Client: The target is a ketosteroid isomerase-like protein from Mycolicibacterium. Its site mixes nonpolar helix surface with charged side chains and polar loop and strand edges. How does a binder cover the greasy part while satisfying the polar groups beside it?

The target sequence: MTNIEAARAGYKAFAAGDAEGMQRVWADNIHWWSSEEVQPGGEFTGVGAVMQMLAEIPKHWTSMTVEPTEFIEAGDYVIVRGTQTLTNDKGSAEGKFAHIMKFQDGKCIDAEMHADTAKALKLRG

The starting 88-residue minibinder: MSLEEALKLLVKAARGSVEKDHLTPSTKRVLSNFADSIEASGNDEELKQVLKSLSGNASFFLFFAATKYMPPEDARQTMRMVKSVREE

Consultant: We can compare each candidate with its parent, the best design so far. Every structure and binding outcome here is a computed prediction, not a measurement.

Client: Is binding worse or better with Thr24Leu?

Consultant: Far better, by prediction, so this becomes the parent. In a binder loop, threonine hydrogen-bonds to target Thr62. Leucine instead rests against target Lys59, His60, Trp61 and Asn88, while binder Ser26 picks up a bond to Thr62. Leucine probably buries more surface without leaving that hydroxyl unpaired.

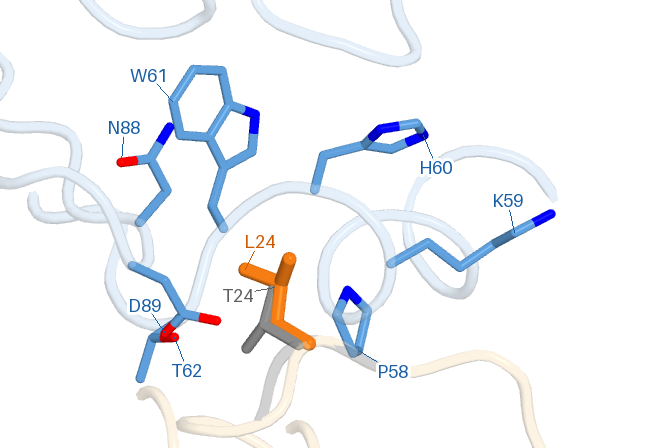
Thr24Leu, old side chain gray and new orange, with target Lys59, His60, Trp61 and Asn88 in blue. Only one of the repeated predictions is pictured each time, with dashes for its possible hydrogen bonds; the discussion ignores those that don't recur across predictions.

Client: How would binding shift with His22Asp, Arg29Lys and Phe64Ile?

Consultant: It would probably strengthen, and all three carry forward. Binder Asp22 forms a loop salt bridge with target Lys59, which histidine only grazes; binder Lys29 has no steady contact. On binder helix 4, Ile64 gives up target Met51 and Leu54, keeps Ala55 and adds Pro58. Binder Phe60 takes over the vacated pair but leaves target Phe14. No single edit can be credited.

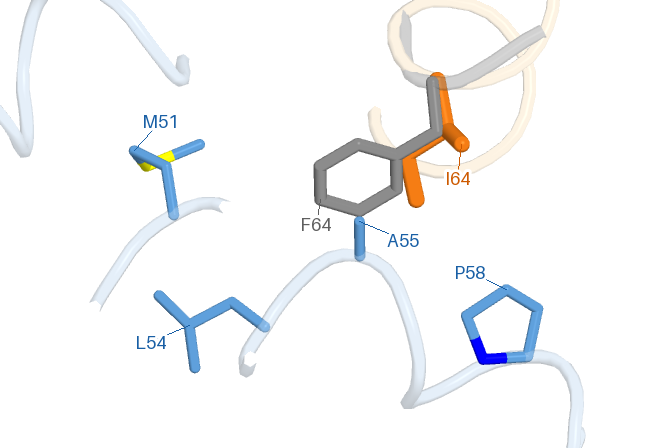
Phe64Ile with target Met51, Leu54, Ala55 and Pro58.

Client: Would Asp22Val, Asn57Ile and Phe61Gln compromise the binder's hold?

Consultant: Yes, likely severely; no reliable bound arrangement emerges. The edits remove the salt bridge to target Lys59, the amide bonding to target Ser63 and the Met64 backbone, and the ring covering target Pro58 and Thr62. Any of these could matter.

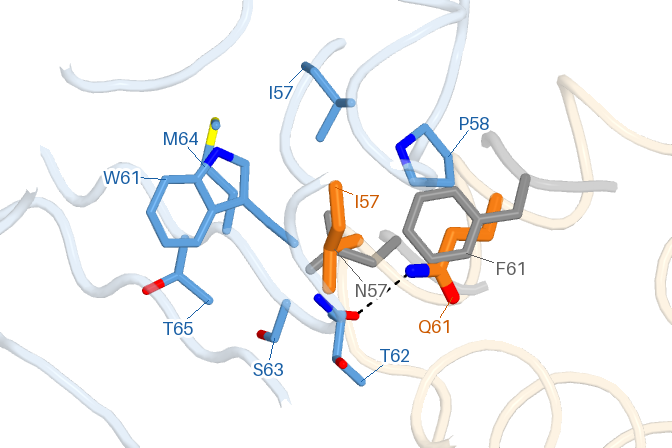
Asn57Ile and Phe61Gln with target Pro58, Thr62, Ser63 and Met64.

Client: Is the candidate with Pro25Asp, Ser26Ala and Phe60Met stronger or weaker than the parent?

Consultant: Far weaker, as predicted, with its placement uncertain. On binder helix 2, Ala26 lacks the hydroxyl that bonds to target Thr62 and Asp89, and binder Asp25 might repel that aspartate. Methionine also replaces a broadly packed ring with a flexible chain.

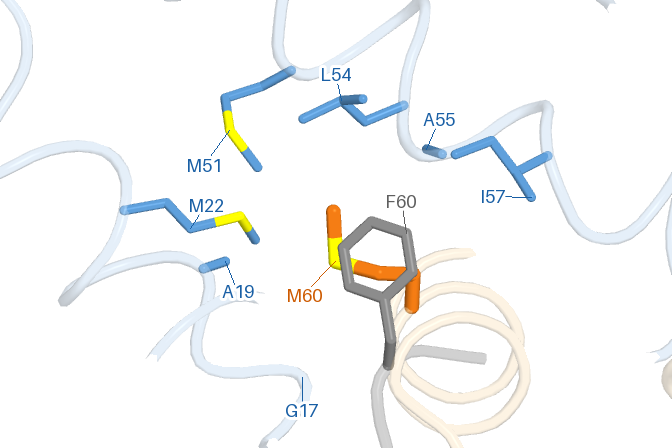
Phe60Met with target Ala19, Met22, Met51 and Leu54.

Client: Is binding worse or better with Phe60Tyr and Phe61Trp?

Consultant: Far worse in the model. Binder Tyr60 keeps the same partners, while the new tryptophan lies against target Ile57 and Pro58 and bonds to the Thr62 backbone. Binder Thr27 loses its bond to target Thr62, but the contacts hardly explain so large a drop.

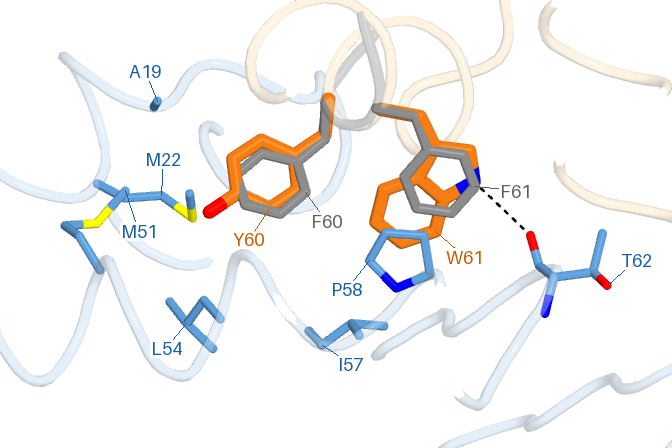
Phe60Tyr and Phe61Trp with target Met22, Ile57, Pro58 and Thr62.

Client: How would binding shift with Ser59Glu and Phe61Gln?

Consultant: It would likely weaken sharply, and no dependable complex is predicted. Glutamine removes the ring over target Pro58, and glutamate may bring an unpaired charge near target Ala16 and Gly17. Their effects can't be separated.

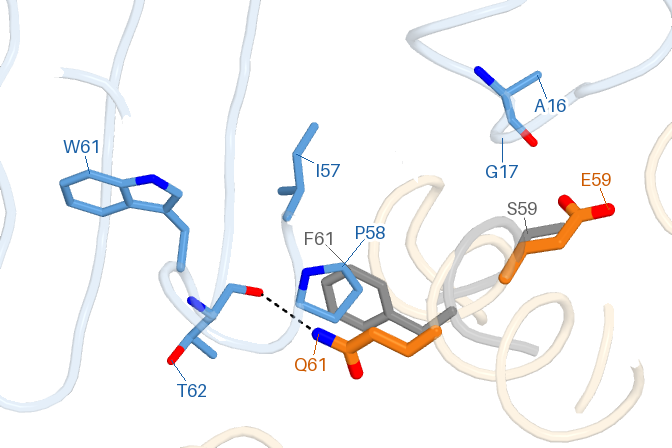
Ser59Glu and Phe61Gln with target Ala16, Gly17, Pro58 and Thr62.

Client: Would Phe60Gly and Phe61Tyr compromise the hold?

Consultant: Yes, probably. Glycine abandons the packing against target Ala19, Met22, Met51 and Leu54. Binder Tyr61 keeps target Pro58 and Thr62, adding Ile57 and a bond to the target's Trp61 backbone, while binder Thr27 loses its bond to Thr62. The uncovered nonpolar patch is a plausible cost.

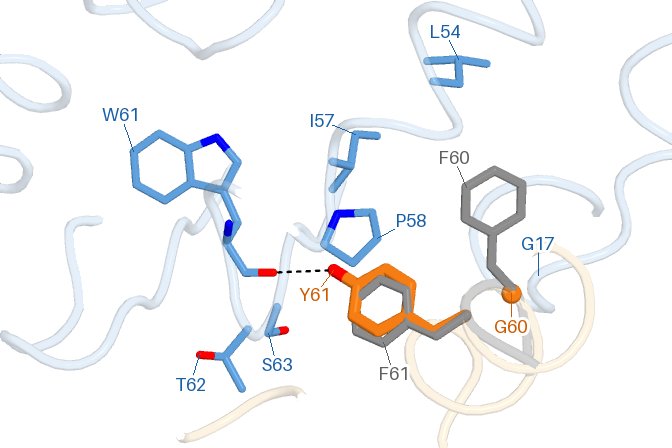
Phe60Gly and Phe61Tyr with target Gly17, Leu54, Pro58 and Trp61.

Client: Is the candidate with Ser59Val and Phe63Tyr a stronger or weaker binder?

Consultant: Stronger, by prediction, and both helix 4 edits join the parent. Valine settles against target Gly17, which serine only brushes, and tyrosine keeps phenylalanine's contact with target Ala19. Binder Arg86 loses its bond to the target's Ala16 backbone. Snugger packing may outweigh that, though neither edit is isolated.

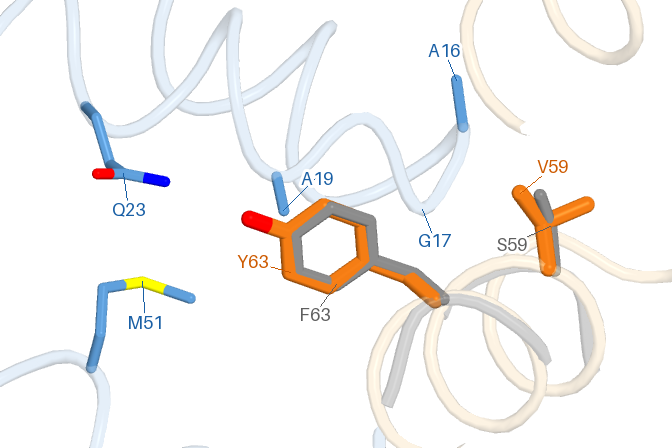
Ser59Val and Phe63Tyr with target Ala16, Gly17 and Ala19.

Client: Is binding worse or better with Tyr63Gln and Glu88Gln?

Consultant: Predicted to be worse. Binder Gln63 still meets target Ala19, but binder Phe60 no longer does. Binder position 88 has no lasting contact either way. A ring at 63 may support the neighboring packing.

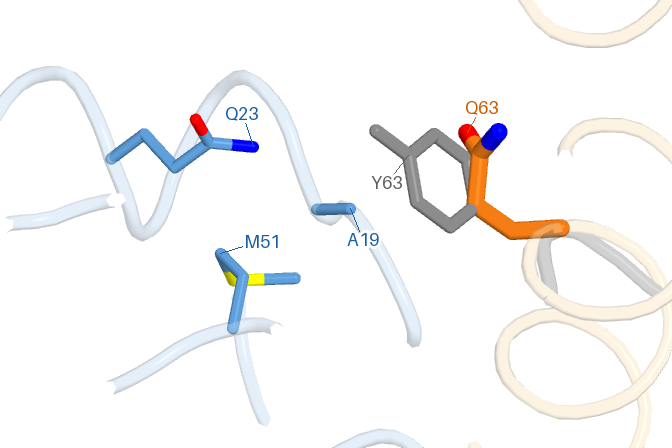
Tyr63Gln with target Ala19, Gln23 and Met51.

Client: How would binding shift with Phe61Lys and Arg80Asn?

Consultant: It would likely weaken. Lysine still touches target Pro58 and bonds to the Thr62 backbone, but asparagine, on binder helix 5, forfeits the salt bridge to target Glu20. Binder Leu24, Ser26 and Thr27 also lose contacts, so the cost may be spread out.

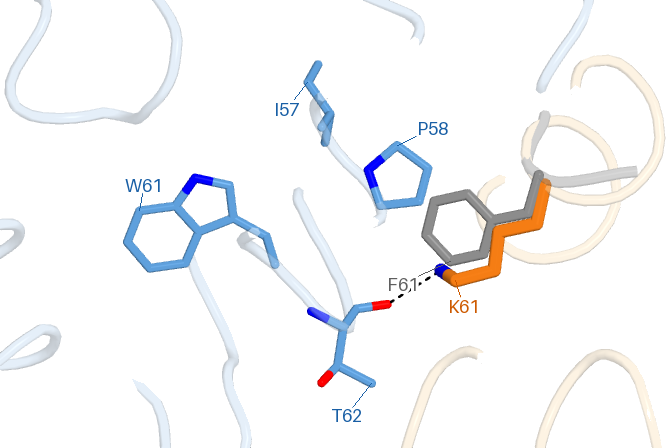
Phe61Lys with target Ile57, Pro58 and Thr62.

Client: Would Phe61Tyr alone compromise the hold?

Consultant: Unlikely; the hold probably stays about the same, and the parent is kept. Tyrosine preserves the ring's packing, adds target Ile57 and bonds to the backbone of target Trp61 and Thr62. Those bonds may merely repay the cost of stripping water from the hydroxyl. This points to Phe60Gly as the earlier pair's liability, albeit in a different parent.

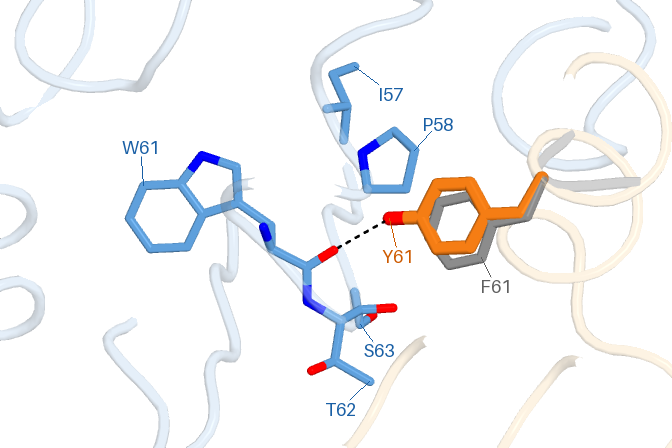
Phe61Tyr with target Ile57, Pro58, Trp61 and Thr62.

Client: Is the Leu24His candidate stronger or weaker than the parent?

Consultant: Far weaker, as modelled. Histidine keeps the backbone bond to target Pro58 but trades Lys59, His60, Trp61 and Asn88 for Thr62 and Asp89. Binder Ser26 loses its bonds to those last two, so the polar ring seems both to vacate leucine's niche and to disturb its neighbor.

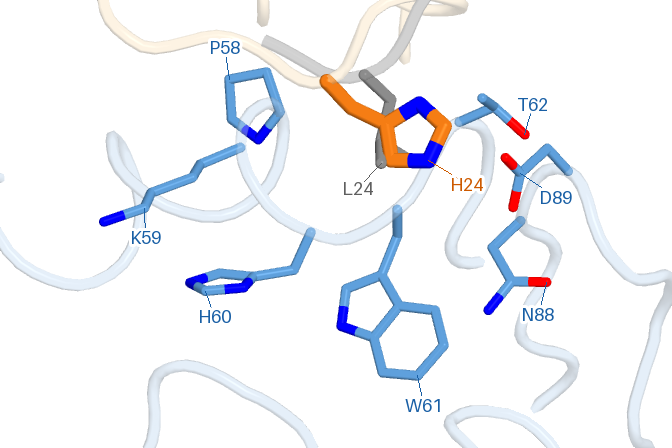
Leu24His with target His60, Trp61, Thr62 and Asp89.

Client: Is binding worse or better with Phe60Ile and Arg76Glu?

Consultant: Predicted to be much worse. Isoleucine reaches only target Gly17, leaving the patch around Met22 and Met51. On binder helix 5, Glu76 puts a negative charge near target Glu20, which arginine only skims. Lost packing and repulsion could both contribute.

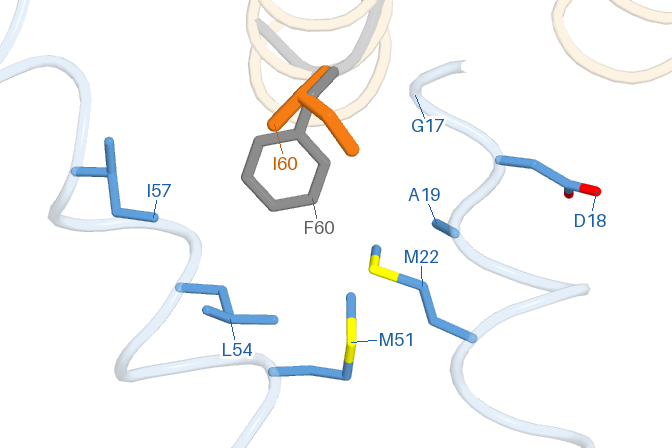
Phe60Ile with target Gly17, Met22, Met51 and Leu54.

Client: How would binding shift with Gly56Tyr?

Consultant: It would likely weaken greatly. This helix 4 glycine sits lightly against target Ala15, Ala16 and Gly17. Tyrosine contacts both alanines, and binder Tyr63 gains a bond to target Gln23. However, binder Phe60 loses target Met51, and binder Ser26 its backbone bond to target Asp89. The bulk probably nudges the binder out of place.

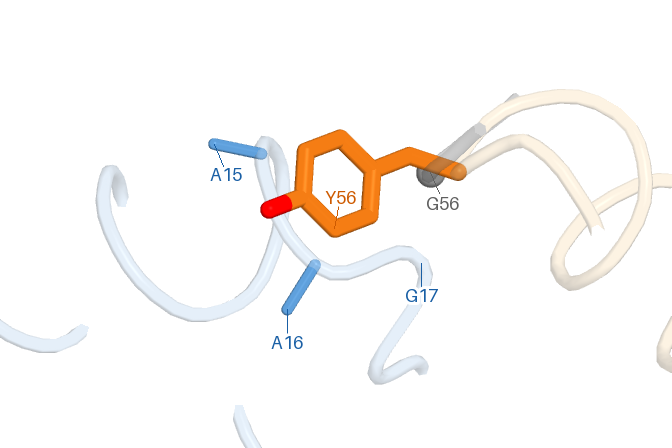
Gly56Tyr with target Ala15, Ala16 and Gly17.

Client: Would Thr27Val and Phe60Leu compromise the hold?

Consultant: Unlikely; the predicted hold is about unchanged, and the parent stays. Valine still touches target Pro58 but loses threonine's hydrogen bonds to Pro58 and Thr62. Leucine only grazes target Gly17, Met22 and Ile57. The contacts don't explain why these losses are tolerated.

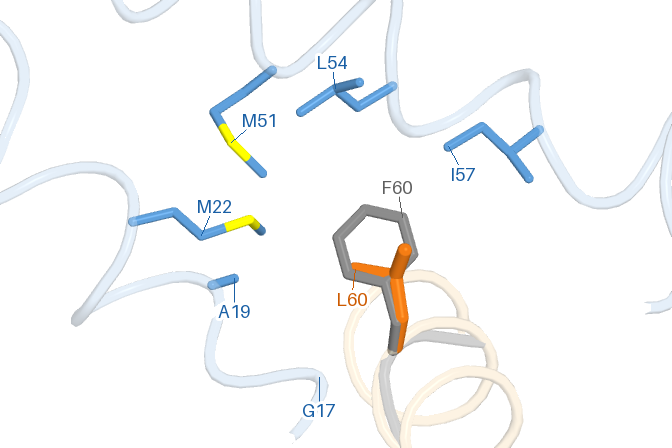
Phe60Leu with target Gly17, Met22 and Ile57.

Client: Is the candidate with Asp22Tyr and Leu24Glu stronger or weaker?

Consultant: Weaker, by prediction. Tyrosine touches target Lys59 without the salt bridge. Glutamate keeps target His60 and Trp61 and bonds to the Asp89 backbone, but sits near that residue's negative charge. Binder Ser26 and Thr27 also lose hydrogen bonds. Poorer charge pairing is a plausible cause.

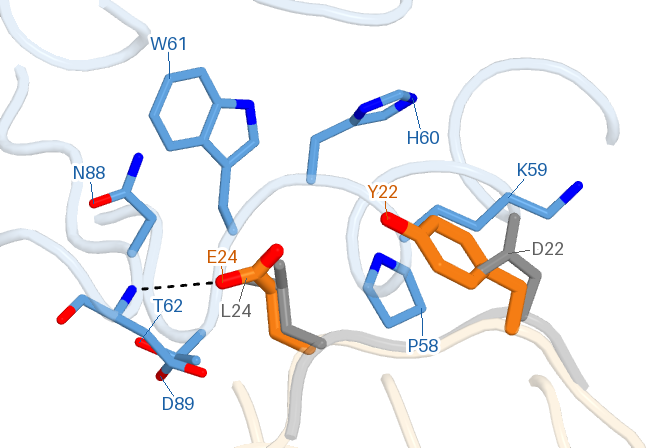
Asp22Tyr and Leu24Glu with target Lys59, His60, Trp61 and Asp89.

Client: Is binding worse or better with Asn57Leu and Ile64Met?

Consultant: Far worse, as computed. Leucine lies against target Ile57, Ser63 and Met64 but cannot make asparagine's hydrogen bonds to the latter two. The binder's new methionine touches target Ala55, as isoleucine does. Covering a polar strand edge without pairing it is the likelier problem, though the edits come together.

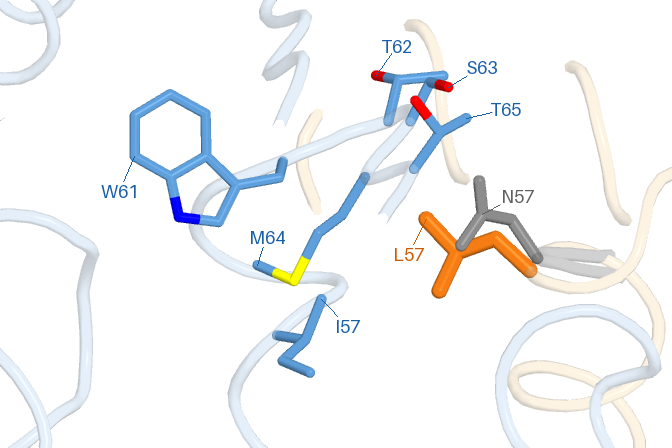
Asn57Leu with target Ile57, Ser63 and Met64.

Client: Which design comes out best overall?

Consultant: The one carrying His22Asp, Thr24Leu, Arg29Lys, Ser59Val, Phe63Tyr and Phe64Ile. It is predicted to bind far better than the start, with a confidently modelled interface.

Its sequence: MSLEEALKLLVKAARGSVEKDDLLPSTKKVLSNFADSIEASGNDEELKQVLKSLSGNAVFFLYIAATKYMPPEDARQTMRMVKSVREE

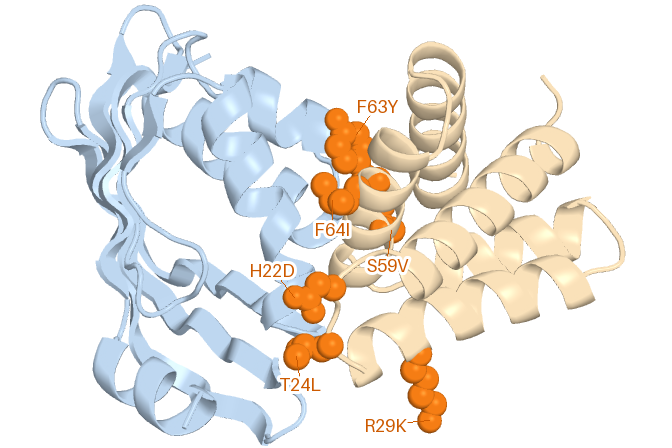
The whole final complex, target pale blue and binder pale orange, with side chains that differ from the start as orange spheres.

Client: So what does this target want from a binder?

Consultant: Most clearly, the predictions favor leucine at binder position 24, against target Lys59, His60, Trp61 and Asn88. On binder helix 4 they favor phenylalanine at 60 over target Met22, Met51 and Leu54, though leucine is tolerated alongside Thr27Val, and phenylalanine or tyrosine at 61 over target Pro58. Binder Val59, Tyr63 and Ile64 complete that face, with support only from combined edits.

Around this packing, again judging from combined edits, they favor matched polar partners: binder Asn57 for target Ser63 and Met64, binder Ser26 for target Thr62 and Asp89, and binder Asp22 and Arg80 opposite target Lys59 and Glu20. They argue against polar side chains at binder position 24, bulk at 56, a nonpolar residue at 57, losing the ring at 61, and acids near target Glu20 or Asp89.